Biochemist: What is the starting design, and how does it sit on this thioredoxin family protein from Xanthocytophaga?

Target: MKKISELDFSNEVIQTDGLQIVHFYNPYSSHSNDTDMILEELYKTHNDVNFFKINLLHCGMLCDRYGISLPCVLVFENGVLQDLLQDVITKDTLVTKLTSLLSSN

Starting minibinder: NLPPISEAAISAAELLLAARRKAREEGSERLREIYRKYKRQFLEYEERRERGEVDDEDERELERIVRELRKYL

Co-folded model of the target and the binder:
Amino acid sequence: MKKISELDFSNEVIQTDGLQIVHFYNPYSSHSNDTDMILEELYKTHNDVNFFKINLLHCGMLCDRYGISLPCVLVFENGVLQDLLQDVITKDTLVTKLTSLLSSN
Amino acid sequence: NLPPISEAAISAAELLLAARRKAREEGSERLREIYRKYKRQFLEYEERRERGEVDDEDERELERIVRELRKYL
């Protein structure tokens, strides 16, 4: 899964067509590690989806823009925010979201 | 190979994120200044850790960051 900085976000996520999933992670949190493992599994089985991770401690401007204060997963489609997944992020939740977005195309 | 992450580092990171959120929600310039001060110290720790240069002084500093941030949260 590609690690990007706050400076890369516009080019990699906003100005890119298709489906982008961005994990805002805390490298000091076991919950973020669990979410990472789930996303790595999905990355291996969804070639048509772009997966990114951003260090939550180093992206204050994005956090202000999107109202992010805790680890979360943002889903973008064609540069437009479609969902913000926070709290309990499970494989089933992510698979359901991906299936829904991919079928509507 | 990086050394294991200490409990103090885990706590400091979580408290920094909480302080950033609270400063934004309350519009508190004082809390924002406190956040910036301890974030700078934490970044210095992160840089030393990436170079494998962490020592007992770093651990004591992390514990201080945790104690100080808790006063405002």

Structural biologist: Every structure and outcome here is computed, and none is measured. The binder's Ile5, Ala9, Ala13, Phe42 and Glu46 surround target Tyr28. Its Leu17, Arg20, Lys39 and Leu43 meet the target loop from Leu56 to His58, while its Arg24 forms a salt bridge with target Asp64.

Biochemist: What does p.Ile10Ala do? The binder's Ile10, in helix 1, only grazes target Tyr28.

Structural biologist: It is predicted to be beneficial, and this variant becomes the parent. Ala10 grazes the ring too, so contacts don't explain the gain, though alanine generally suits a helix better.

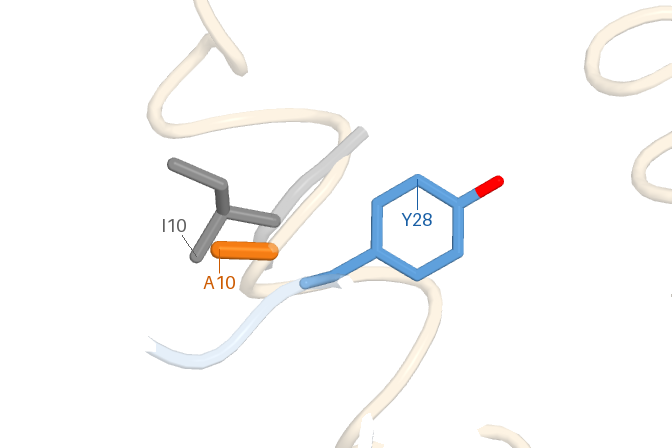
p.Ile10Ala beside target Tyr28, with the old side chain gray, the new one orange and target residues blue. Each close-up shows one of several predicted models, with close polar atoms joined by dashes; the text counts only contacts that most of the models share.

Biochemist: And p.Tyr35Glu, in helix 2, where the tyrosine brushes target Leu57?

Structural biologist: The variant is less likely to bind, by the model. Glu35 makes no lasting contact, though binder Arg32 gains a salt bridge to target Asp64. A carboxylate may be a poor neighbour for the hydrophobic leucine.

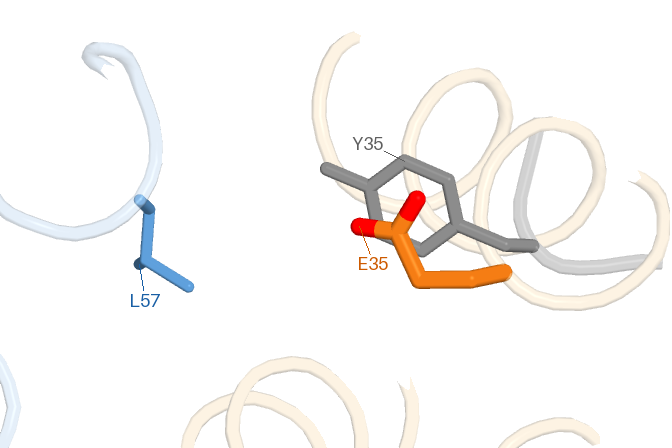
p.Tyr35Glu near target Leu57.

Biochemist: Binder Arg20 hydrogen-bonds to the target's Leu56 backbone and lies against its Gly60 and Cys63. What about p.Arg20Ile?

Structural biologist: That is predicted to be strongly deleterious. Ile20 has no stable hold on the target, and binder Ala13 and Arg24 lose some packing. Isoleucine lacks arginine's reach and hydrogen-bond donors, which probably matters.

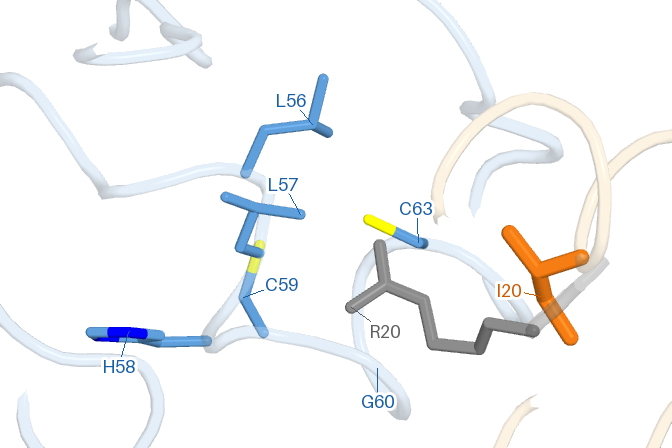
p.Arg20Ile with target Leu56 through Gly60 and Cys63.

Biochemist: And p.Arg20Val, replacing that same arginine?

Structural biologist: Predicted binding again falls steeply. Val20 is also out of contact, and new interactions from binder Leu17 and Arg24 don't compensate. Both variants suggest this spot needs a long donor.

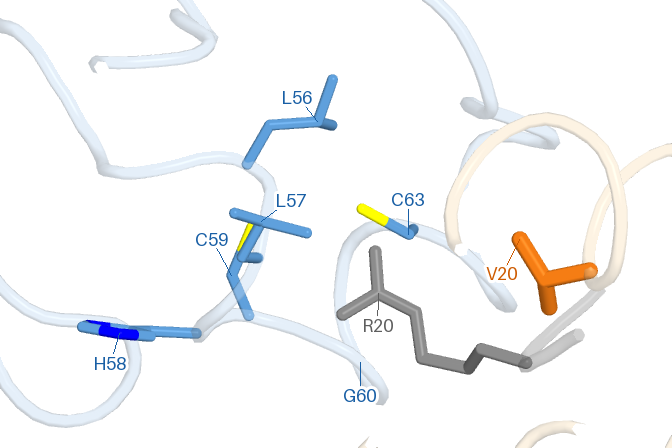
p.Arg20Val with target Leu56 through Gly60 and Cys63.

Biochemist: In the parent, Ala13 nestles against target Tyr28 and Leu57. How does p.Ala13Gly fare?

Structural biologist: It is far less likely to bind, and the model cannot place the binder reliably. Glycine removes a methyl group between two hydrophobic residues and may also loosen helix 1.

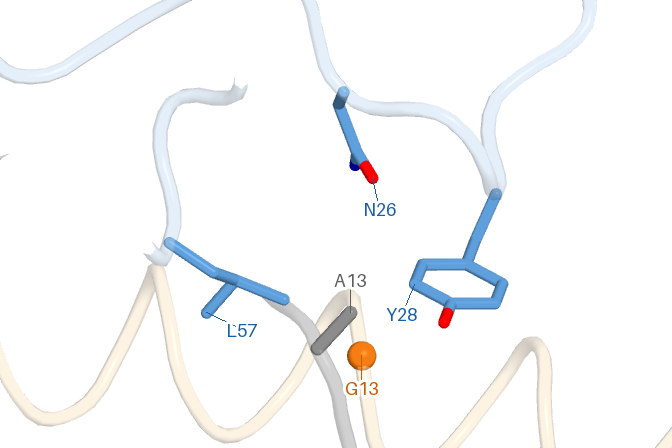
p.Ala13Gly among target Asn26, Tyr28 and Leu57.

Biochemist: What of p.Ser11Glu, at a helix 1 position off the interface?

Structural biologist: The prediction is neutral, so the parent stays. Glu11 doesn't engage the target either, and binder Ala9's looser contact with target Tyr28 appears to cost little.

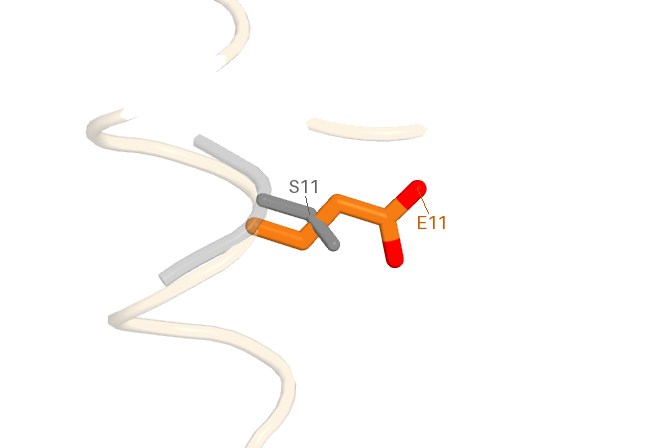
p.Ser11Glu, with no target residue close enough to draw.

Biochemist: The parent's Ala10 just skims target Tyr28. What happens with p.Ala10Leu?

Structural biologist: The model finds it strongly deleterious. Leu10 does press against the ring, but binder Ala9 loses its packing with target Tyr28, as does Ala13 with target Leu57. The leucine may prop the helix away from the surface.

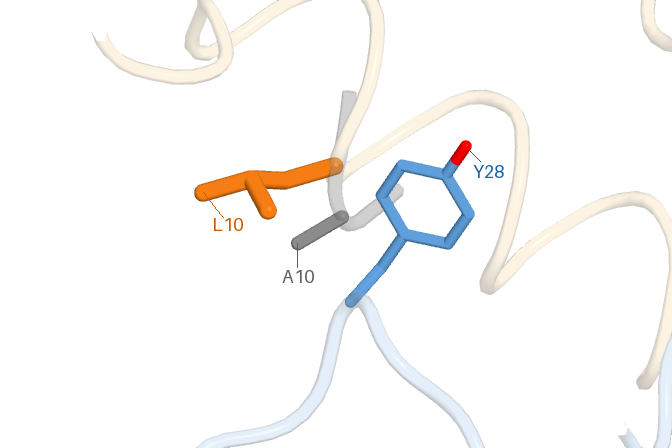
p.Ala10Leu beside target Tyr28.

Biochemist: And p.Ile5Glu/p.Ala10Leu/p.Leu17Ile? Binder Ile5, in a loop, rests on target Tyr28, Ala10 skims it, and Leu17 covers target Leu56 and Leu57.

Structural biologist: Binding becomes much less likely, by the model, and no dependable arrangement emerges. Leu10 was damaging alone, so the other substitutions can't be judged separately.

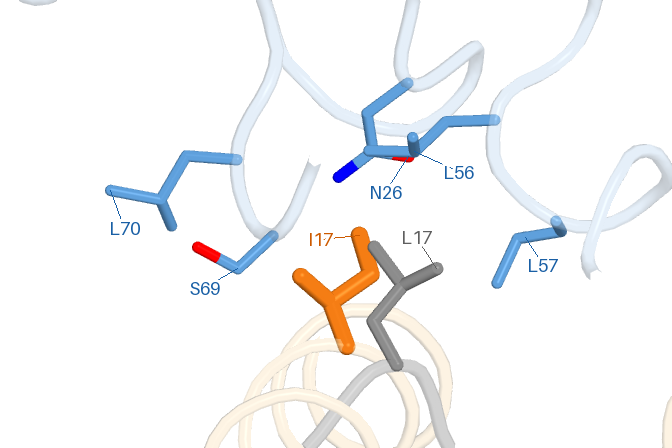
p.Leu17Ile with target Asn26, Leu56, Leu57 and Ser69.

Biochemist: Binder Lys39, in helix 2, hydrogen-bonds to the backbone of target Leu57. What does p.Lys39Tyr do?

Structural biologist: This one is more likely to bind, by the model, and is carried forward. Tyr39 keeps the hydrogen bond and adds packing against target His58, although binder Ala9 eases off target Tyr28. A ring bearing a hydroxyl plausibly serves both backbone and histidine.

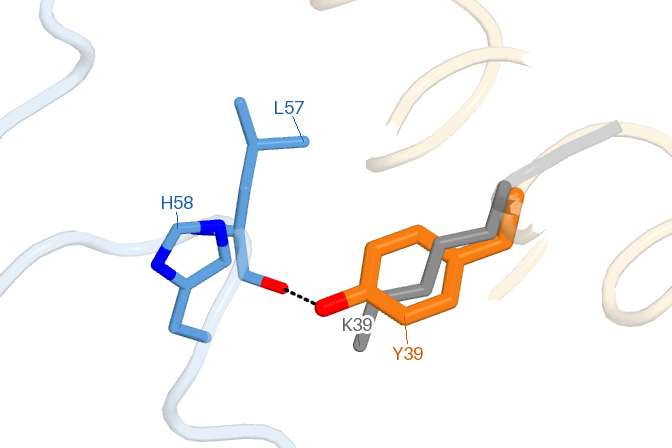
p.Lys39Tyr with target Leu57 and His58.

Biochemist: What about p.Phe42Ile, where the binder's phenylalanine leans on target Tyr28?

Structural biologist: It is predicted to be highly deleterious. Ile42 only brushes target Tyr28 and Leu57, and binder Tyr35 takes over Tyr39's backbone hydrogen bond. Isoleucine probably can't fill the ring's space, letting the interface shift.

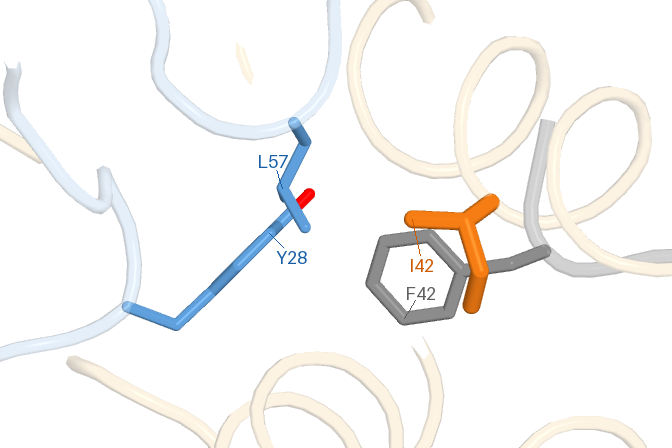
p.Phe42Ile with target Tyr28 and Leu57.

Biochemist: And p.Ala10Phe, at the alanine on the fringe of target Tyr28?

Structural biologist: Deleterious, the model says. Phe10 lies against that tyrosine, and binder Glu46 loses its packing there, despite gains elsewhere. Alanine outperforms all three larger residues, perhaps because they disturb their neighbours, but size alone doesn't explain why leucine's penalty is steeper.

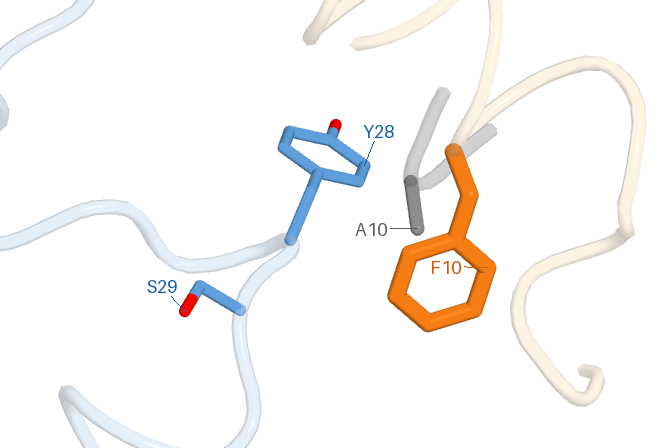
p.Ala10Phe with target Tyr28 and Ser29.

Biochemist: The parent's Ala9 now has only glancing contact with target Tyr28. What about p.Ala9Tyr?

Structural biologist: The variant is much less likely to bind, and its predicted placement is unreliable. With no contacts to read, I can only suspect that a large, rigid ring fits badly here.

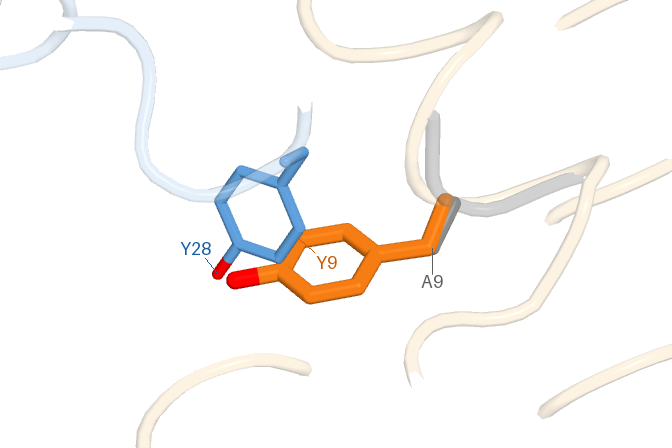
p.Ala9Tyr, laid onto the earlier design's pose, beside target Tyr28.

Biochemist: How does p.Tyr39Leu fare, replacing the binder residue that bonds to target Leu57 and contacts His58?

Structural biologist: It is predicted to be deleterious. Leu39 makes only light contact with target Leu57. Lysine and tyrosine can both donate a hydrogen bond to that backbone, and leucine's inability to do so is the likely cost.

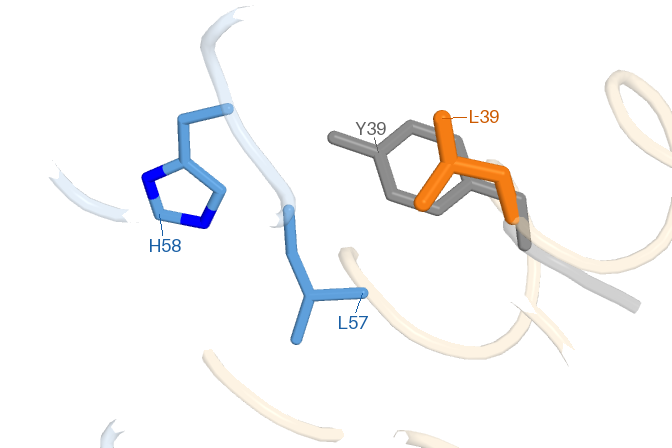
p.Tyr39Leu with target Leu57 and His58.

Biochemist: And p.Ala9Leu/p.Arg21Ala/p.Val54Ser? Binder Ala9 grazes target Tyr28, Arg21 rests against target Ser69, and Val54 sits in a loop off the interface.

Structural biologist: Together they are predicted to be beneficial, giving a new parent. Leu9 settles against Tyr28, Ala21 still meets Ser69, and Ser54 stays clear. Binder Arg24 gains a hydrogen bond to the target's Ile68 backbone, and binder Phe42 reaches target Leu57. Leucine may adapt where tyrosine couldn't, but no single substitution can be credited.

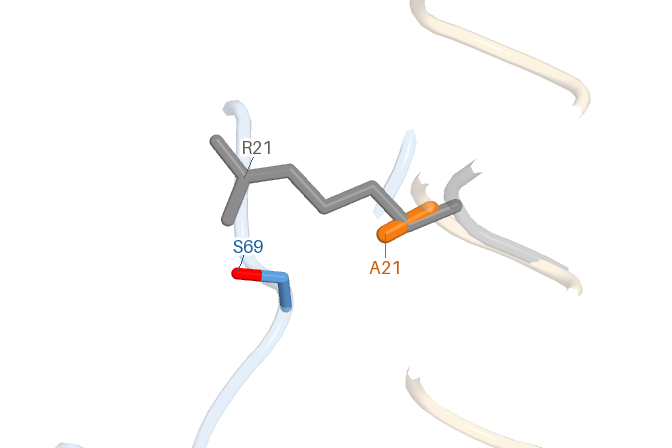
p.Arg21Ala beside target Ser69.

Biochemist: What does p.Glu47Ala do? That helix 2 glutamate has no persistent partner on the target.

Structural biologist: It comes out neutral in the model and isn't kept. Ala47 has no partner either, so the charge seems unimportant to this interface.

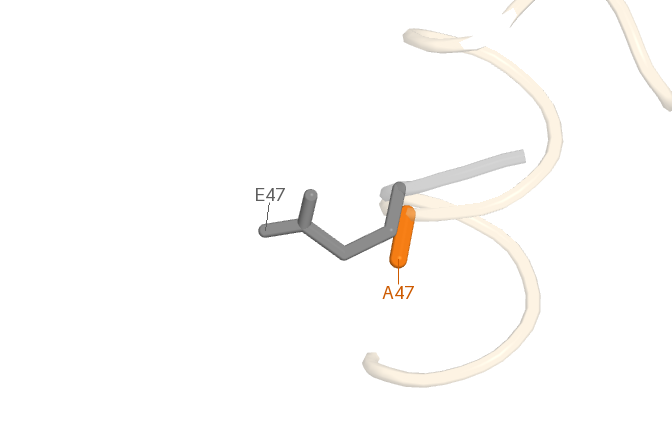
p.Glu47Ala, with no target residue close enough to draw.

Biochemist: And p.Leu9Tyr/p.Leu17Phe/p.Ala21Lys? Binder Leu9 contacts target Tyr28, Leu17 contacts target Asn26, Leu56 and Leu57, and Ala21 meets target Ser69.

Structural biologist: The combination is predicted to be severely deleterious, with no trustworthy complex. All three side chains grow, so crowding is plausible. Tyr9 was harmful alone in an earlier parent and might account for it.

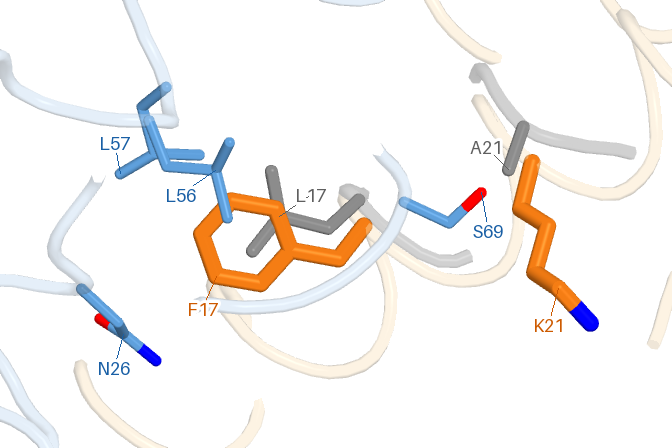
p.Leu17Phe and p.Ala21Lys with target Asn26, Leu56, Leu57 and Ser69.

Biochemist: Which design is best overall?

Structural biologist: The one carrying p.Ala9Leu/p.Ile10Ala/p.Arg21Ala/p.Lys39Tyr/p.Val54Ser. By the model, it is far more likely to bind than the start, and its interface is predicted with confidence.

Final design: NLPPISEALASAAELLLAARAKAREEGSERLREIYRKYYRQFLEYEERRERGESDDEDERELERIVRELRKYL

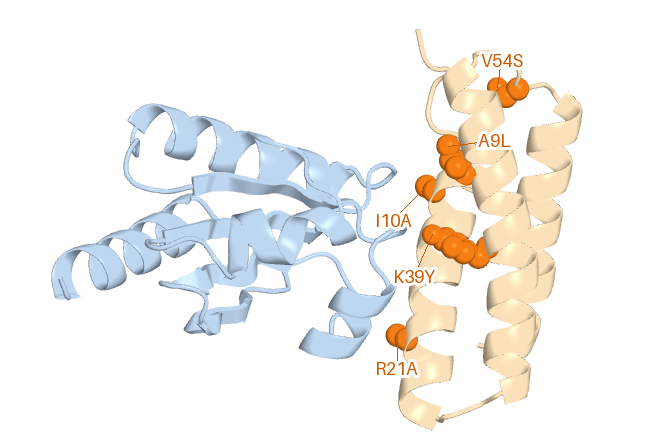
The whole final complex, target pale blue and binder pale orange, with side chains that differ from the start as orange spheres.

Biochemist: So what does this target want from a binder?

Structural biologist: The predictions favor a close hydrophobic collar around target Tyr28, with alanine at binder position 13 and an aromatic ring at 42. Binder Ile5, Leu9 and the hydrogen-bonding Glu46 complete it, and Leu17 covers target Leu56 and Leu57, though none of these four is tested alone.

They also favor side chains that reach the target's exposed backbone: arginine at binder position 20 for Leu56, and tyrosine at 39 for Leu57. Binder Arg24, never varied, holds target Asp64 and the Ile68 backbone. Binder positions 11 and 47 tolerate the changes tried.

Keep binder position 10 small, and avoid tyrosine at 9, glycine at 13, glutamate at 35, and aliphatic replacements at 20, 39 or 42. Extra contact with target Tyr28 seems to help only if the neighbouring residues stay seated.